# Minibinder design against a Chloroflexota Nudix hydrolase domain

An arginine on a target loop is the most distinctive residue of this site, with hydrophobic, acidic and basic binder side chains gathered around it in the starting model. Beside the loop runs a target strand that pairs with the first strand of the 90-residue minibinder. The target is a Nudix hydrolase domain-containing protein from Chloroflexota.

Target sequence: MMPQRPIRFCPYCGVPVVSRFLFGQERPTCPECGWIYFADPKVAAAAIVEEEGRVLLTRRVNEPYQGFWTLPAGFVDAGEDPARAAERETFEETGLEVQVTDLVGVISGREHERGADIVIIYRAKRVGGTLRPGDDADQVGFFDRDRLPPLAFRATRRALGVE

Starting binder sequence: SLEELVKGVPEEDIMKFVDQTLKNYAKDAKGIAFKVKDENGKSFIAEIKSVKYDKKKKSADAVVELRLDGDDEVLKTYKFKLEGKKLTPV

Predicted structure:
Amino acid sequence: MMPQRPIRFCPYCGVPVVSRFLFGQERPTCPECGWIYFADPKVAAAAIVEEEGRVLLTRRVNEPYQGFWTLPAGFVDAGEDPARAAERETFEETGLEVQVTDLVGVISGREHERGADIVIIYRAKRVGGTLRPGDDADQVGFFDRDRLPPLAFRATRRALGVE
Amino acid sequence: SLEELVKGVPEEDIMKFVDQTLKNYAKDAKGIAFKVKDENGKSFIAEIKSVKYDKKKKSADAVVELRLDGDDEVLKTYKFKLEGKKLTPV
């Protein structure tokens, strides 16, 4: 992953950074305070929630992929356990309270400029809550794995074994 | 009252949702939920609770429950029949 805009100034001192070879590569560094820029990957967590052979999906209201369905998912916050992020995002997007039961896999490769570089896929089970679409969805529901609706994002398609 | 609470719910929007969802997903429409707002912006959830397909009559019966957004109390239940391409209340 690489940002589209180079780091030009120290966020603490405001002075121009310099390039220094540190920890195996050239890194922007503050000559005043010693701050070093480390480019971090963006991490998202997604949940596969299944009931009676059907998987929980949400239908997107925004571009990209407006009207396509995706797994409940979202970015992992700094300091947050990704399993807890998958549970939190599932509740926010679907109203369902879930518990992660298994790590299914990790899918790499950013699909769009503002997307995640890494998507961690968990399996989770419903433990409560009432099904409702979140703010970024207009519909939510369970679909037979053999009769999936149009799916957004390669990460969702690969997680469900259809790509 | 329950009647006053749901009075402004746009039943035409619920019918559109059910019609499109049954046509797109048939028996897999069961469990799909849709957010609908009344004239004052209050949010409700319409959920398709059952779909029964009669292959011999080429018809589908659907039951939809309406509740407040964030609440599990059923405020109203709708029953629809899809025959051919026409969805009608039961």

All structures and binding outcomes here are computational estimates, and none has been measured. Each design is built on and compared with the reference, the best binder so far, which at first is the starting sequence.

## Around the target's R132 loop

Design 1 makes the substitutions I45Y and R67V, and is predicted to be strongly damaging. In the reference, binder I45 rests against target R132, while binder R67 lies on target T130 and hydrogen bonds to the L131 backbone. Valine cannot supply that bond and tyrosine may crowd the loop, but the variant has no reliable bound model to confirm either idea.

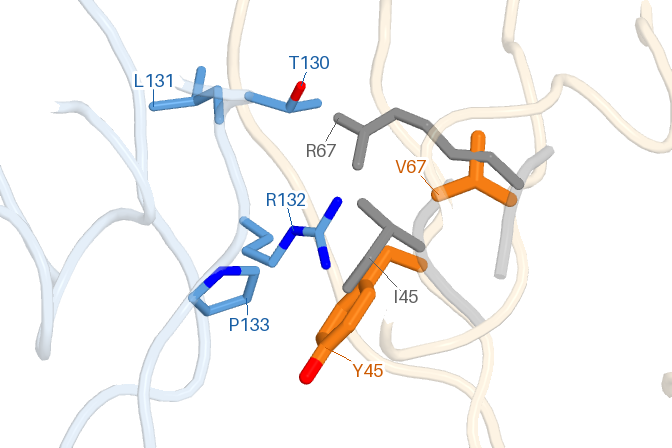
Binder I45Y and R67V beside target T130, L131, R132 and P133, with old side chains gray, new ones orange and target residues blue. Throughout, dashed lines are the polar contacts of just the one model drawn; the description keeps to bonds found in a majority of the models.

With K35H and D69W, design 2 has a strongly negative predicted effect. Binder K35 normally contacts target P133 and bonds to its backbone, and binder D69 forms a salt bridge with target R132. Rings may fit poorly in place of these charged side chains, although where this variant sits is uncertain.

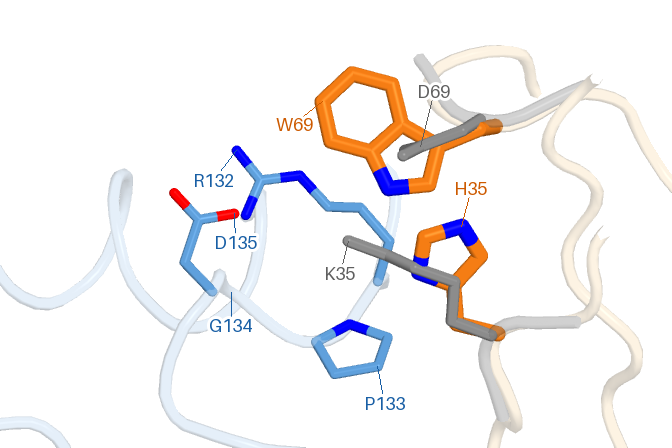
Binder K35H and D69W near target R132, P133, G134 and D135.

## The paired strands and their neighbors

Design 3, T21V with E47K, is predicted to be tolerated, and the reference stays. Either side chain at binder position 21 only grazes target Q139, and position 47 makes no lasting contact. Binder K35 loses its bond to target P133 and binder D69 its salt bridge, perhaps offset by K35 no longer lying near the like charge of target R132.

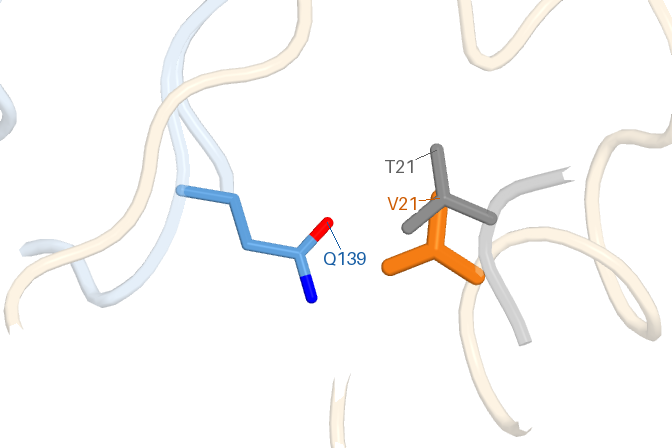
Binder T21V beside target Q139.

F17L and A33M in design 4 are predicted to diminish binding. Leucine keeps little of the contact between binder F17 and target Q139. Methionine retains the backbone pairing with target V140 and adds side-chain contact there, while binder K35 shifts its bonding from target P133 to G134 and A137. The missing ring or the added bulk could be responsible.

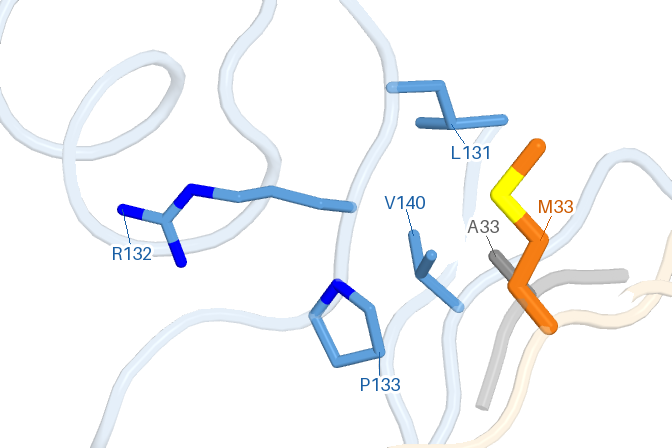
Binder A33M among target L131, R132, P133 and V140.

Design 5 combines I32V and K35L, and the predicted effect is negative. Binder I32 lies against target Q139 and F143 in the reference. Valine would offer less hydrophobic surface, and leucine lacks the amine that bonds to the target loop. Both explanations are inferences, since the variant cannot be placed reliably.

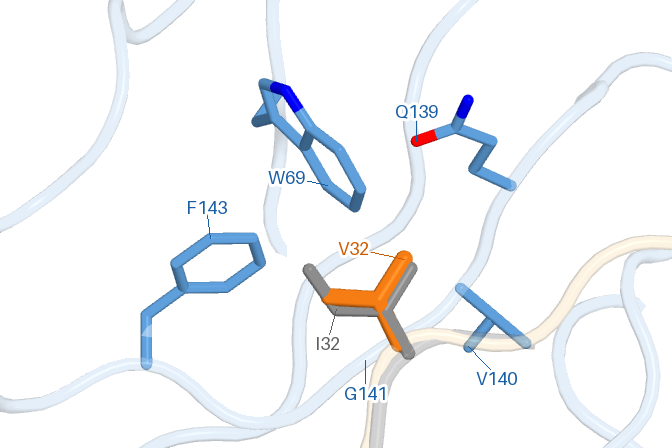
Binder I32V near target W69, Q139, G141 and F143.

In design 6, K35L and D69K are predicted to be damaging. The pair removes the binder's amine at position 35 and puts a positive charge where an acid faced target R132. Repulsion is plausible, but the bound arrangement is unresolved.

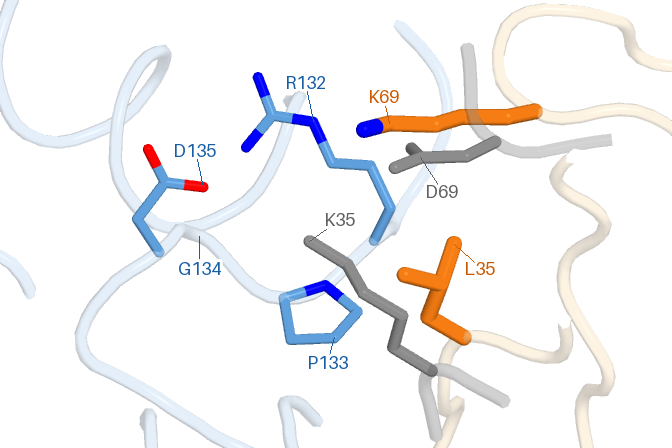
Binder K35L and D69K beside the target loop from R132 to D135.

Design 7 carries K27L and K35N and is predicted to diminish binding. Binder position 27 gives up a glancing contact with target R147. Binder N35 only brushes target P133 and D138, suggesting that asparagine, though polar, is too short to bond to the loop as lysine does.

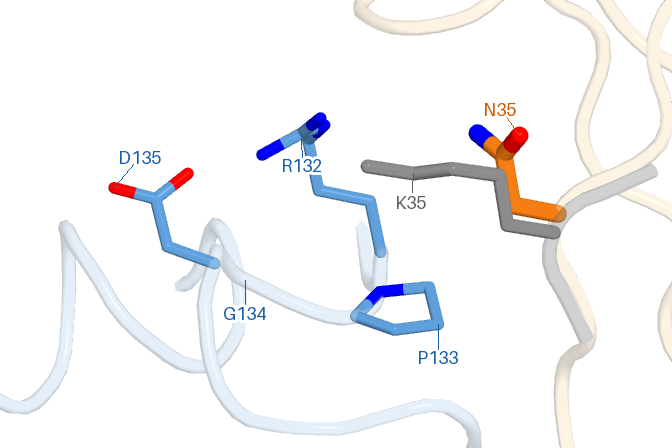
Binder K35N near target R132, P133, G134 and D135.

## The flank at target R54 and R147

K30Y and D69N in design 8 are predicted to be advantageous, and both carry forward in a new reference. Binder K30 makes a backbone hydrogen bond to target R54, whereas Y30 lies against that arginine, plausibly a better neighbor than another positive charge. Binder N69 gives up the salt bridge to target R132, which therefore appears dispensable. Elsewhere, binder I32 shifts from target Q139 to G141, binder K35 gains bonds to the target G134 and A137 backbones, and binder Y25 loses its bond to target W69. Neither substitution can be credited alone.

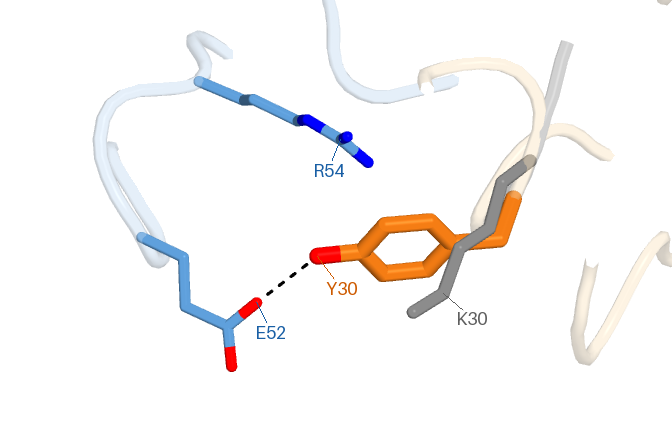
Binder K30Y beside target E52 and R54.

For design 9, D28F with D72T, the predicted effect is negative. Binder D28 forms salt bridges with target R54 and R147, despite the nearby target acid D144. Phenylalanine trades them for nonpolar contact with D144 and R147. Binder T72 still touches target T130 but drops the hydrogen bond, so packing seems a poor substitute for at least one of these polar interactions.

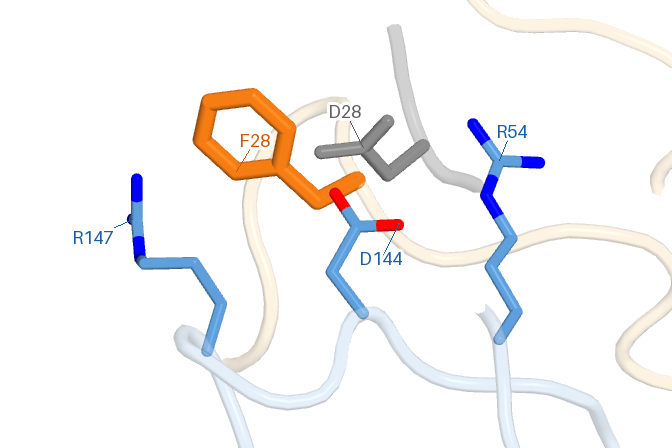
Binder D28F among target R54, D144 and R147.

## The surface from target L131 to F143

Design 10 introduces I32P and K35M and is predicted to diminish binding sharply. Binder I32 covers target G141 and F143 from the middle of the paired strand, where proline would probably distort the backbone. Methionine approaches lysine's length but cannot donate its bonds to target G134 and A137. No dependable bound model emerges.

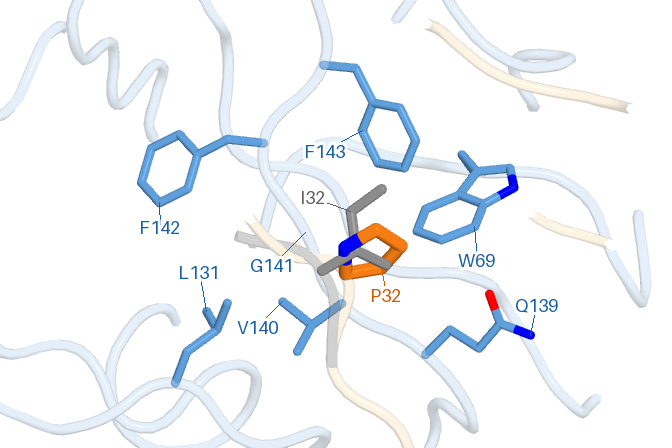
Binder I32P along the target strand from Q139 to F143.

Y25D and E47M, in design 11, are predicted to be very damaging. Binder Y25 rests on target F143, whereas aspartate leaves that ring and only skims R147. Binder M47 keeps little of E47's contact with target L131, and the binder's I32 and K35 lose their links to target G141 and A137, respectively. Uncovering F143 is a likely contributor.

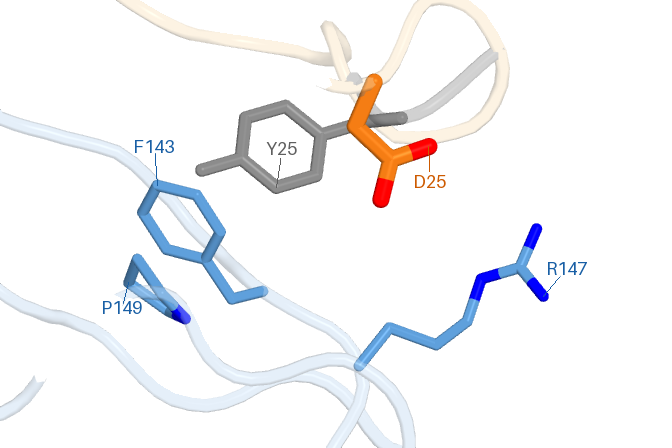
Binder Y25D near target F143, R147 and P149.

Design 12 pairs G31H with A33V, and its predicted effect is strongly negative. Both positions keep their backbone bonds, to target F142 and V140. Valine reaches beyond target L131 to R132, P133 and V140, while binder E47 and R67 lose their packing against target L131 and T130. The branched side chain may be wedging that loop away, though histidine could also contribute.

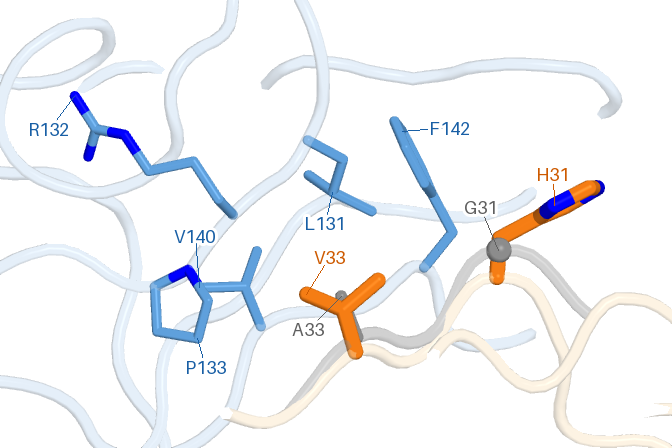
Binder A33V and G31H with target L131, R132, P133, V140 and F142.

With K27R and A33F, design 13 is predicted to be severely damaging. Binder K27 has only marginal contact with target R54 and R147, while binder A33 tucks against target L131. A phenyl ring probably does not fit there, although the variant's placement is too uncertain to show a clash.

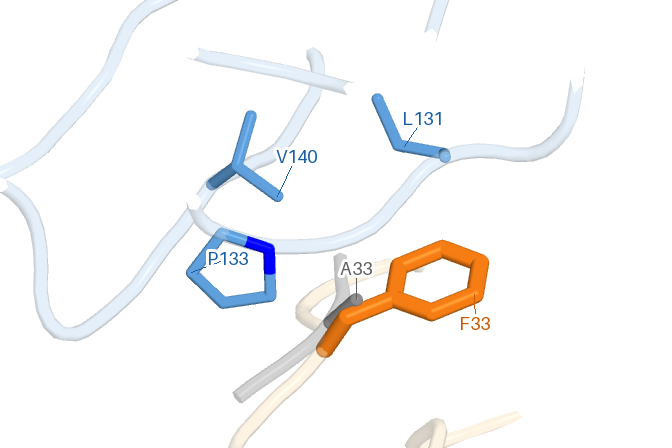
Binder A33F beside target L131, P133 and V140.

## The binder's loops and the interface rim

Design 14, D71S with P89E, is predicted to boost binding greatly and becomes the reference. Neither binder position, 71 in a loop or 89 in the fifth strand, holds a contact with the target before or after. Binder K35 gains packing against target D138, but the contacts do not explain so large an effect.

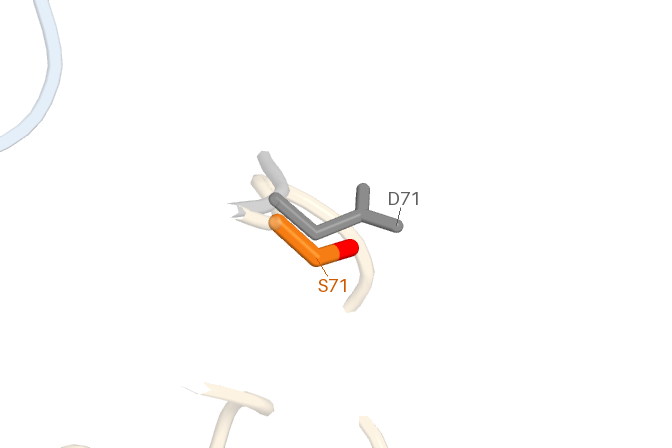
Binder D71S, with no target residue close enough to be drawn.

G31K and N69S in design 15 have a neutral predicted effect and are not carried forward. Binder K31 keeps the backbone bond to target F142, lies against that residue and adds a salt bridge to target E51. Binder position 69 still only grazes target R132. Binder D72 exchanges its hydrogen bond to target T130 for simple contact, which may cancel any gain.

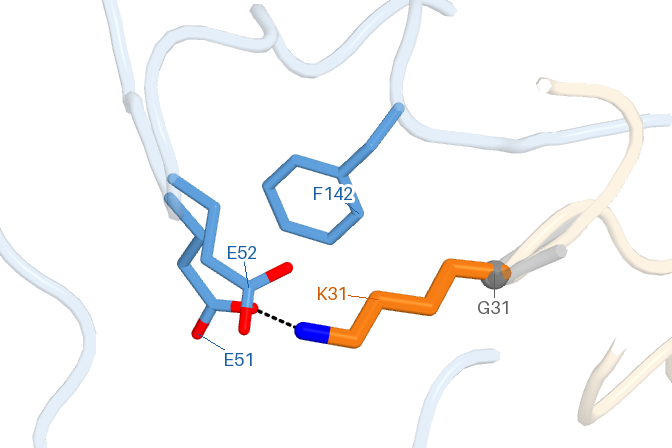
Binder G31K near target E51, E52 and F142.

## The binder's second helix and following loop

Design 16 makes F17M and Y30V, and is predicted to diminish binding substantially. Methionine preserves the contact with target Q139. In the current reference, binder Y30 lies on target R54 and hydrogen bonds to it and to E52, whereas valine keeps only a backbone bond to R54. Binder N24, D28 and G31 also lose backbone bonds, suggesting that tyrosine helps seat this stretch. New bonds from binder T21 and Y25 to target Q139 and W69 apparently do not compensate.

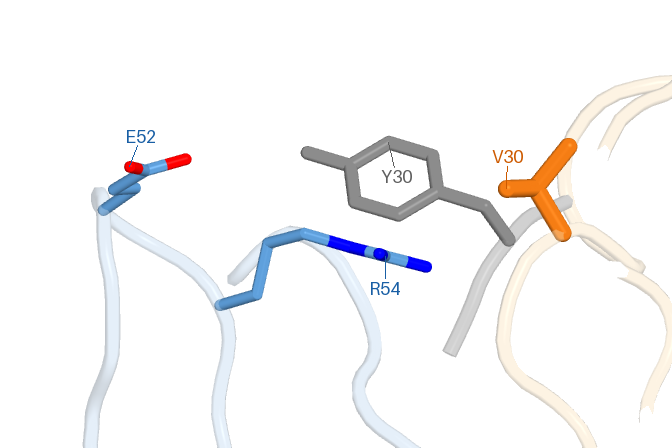
Binder Y30V beside target E52 and R54.

In design 17, V18L and Y25F have a strongly negative predicted effect. Binder F25 still meets target F143 but no longer R147, and binder K35 loses its packing against target D138. The tyrosine hydroxyl may matter, or leucine at position 18, which has no stable target contact, may disturb how the helix sits.

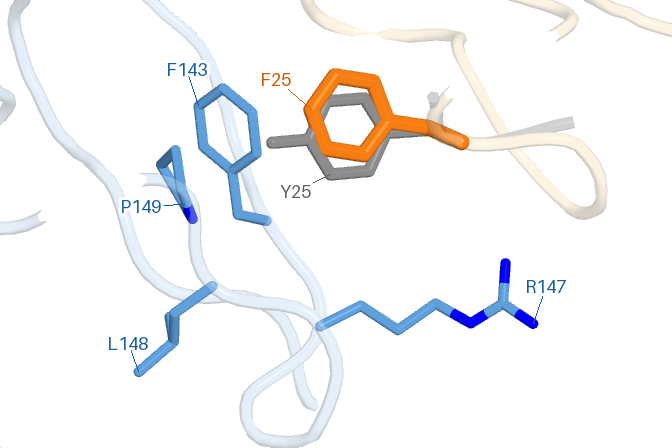
Binder Y25F near target F143, R147, L148 and P149.

## The whole interface

The best binder overall is design 14, which carries K30Y, D69N, D71S and P89E. Together they are predicted to be highly advantageous over the start, and the interface is modelled with confidence.

Final binder sequence: SLEELVKGVPEEDIMKFVDQTLKNYAKDAYGIAFKVKDENGKSFIAEIKSVKYDKKKKSADAVVELRLNGSDEVLKTYKFKLEGKKLTEV

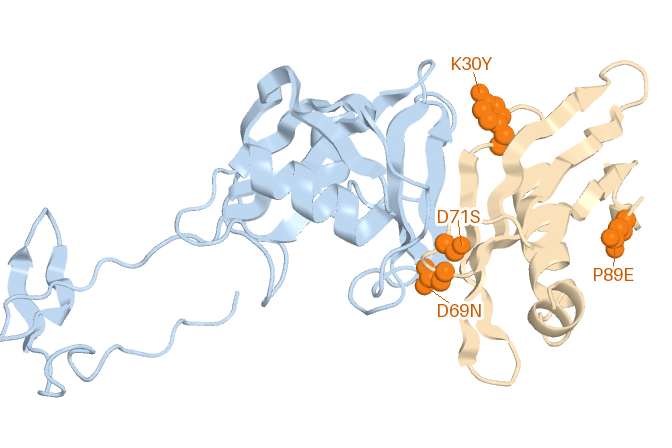
The final complex, with the target pale blue, the binder pale orange and side chains that differ from the start as orange spheres.

The predictions favor a binder strand whose positions 31, 33 and 35 pair with the backbone of target F142, V140 and D138. Because substitutions come in pairs, individual preferences remain inferences. Along this strand the models prefer isoleucine at 32 against target G141 and F143, a small alanine at 33 beside target L131, and lysine at 35, long enough to hydrogen bond to the target loop. Position 31 accepts glycine or lysine.

On one flank, the predictions favor tyrosine at binder position 25 against target F143 and R147, aspartate at 28 near the target arginines, and tyrosine at 30 against target R54 and E52. On the other, they favor keeping binder I45, R67 and D72 along the target loop from T130 to P133, while a small neutral polar residue suffices at binder position 69. They argue against proline in the paired strand, added bulk at 33, replacing the lysine at 35, and trading the flanks' hydrogen bonds and salt bridges for purely hydrophobic contact.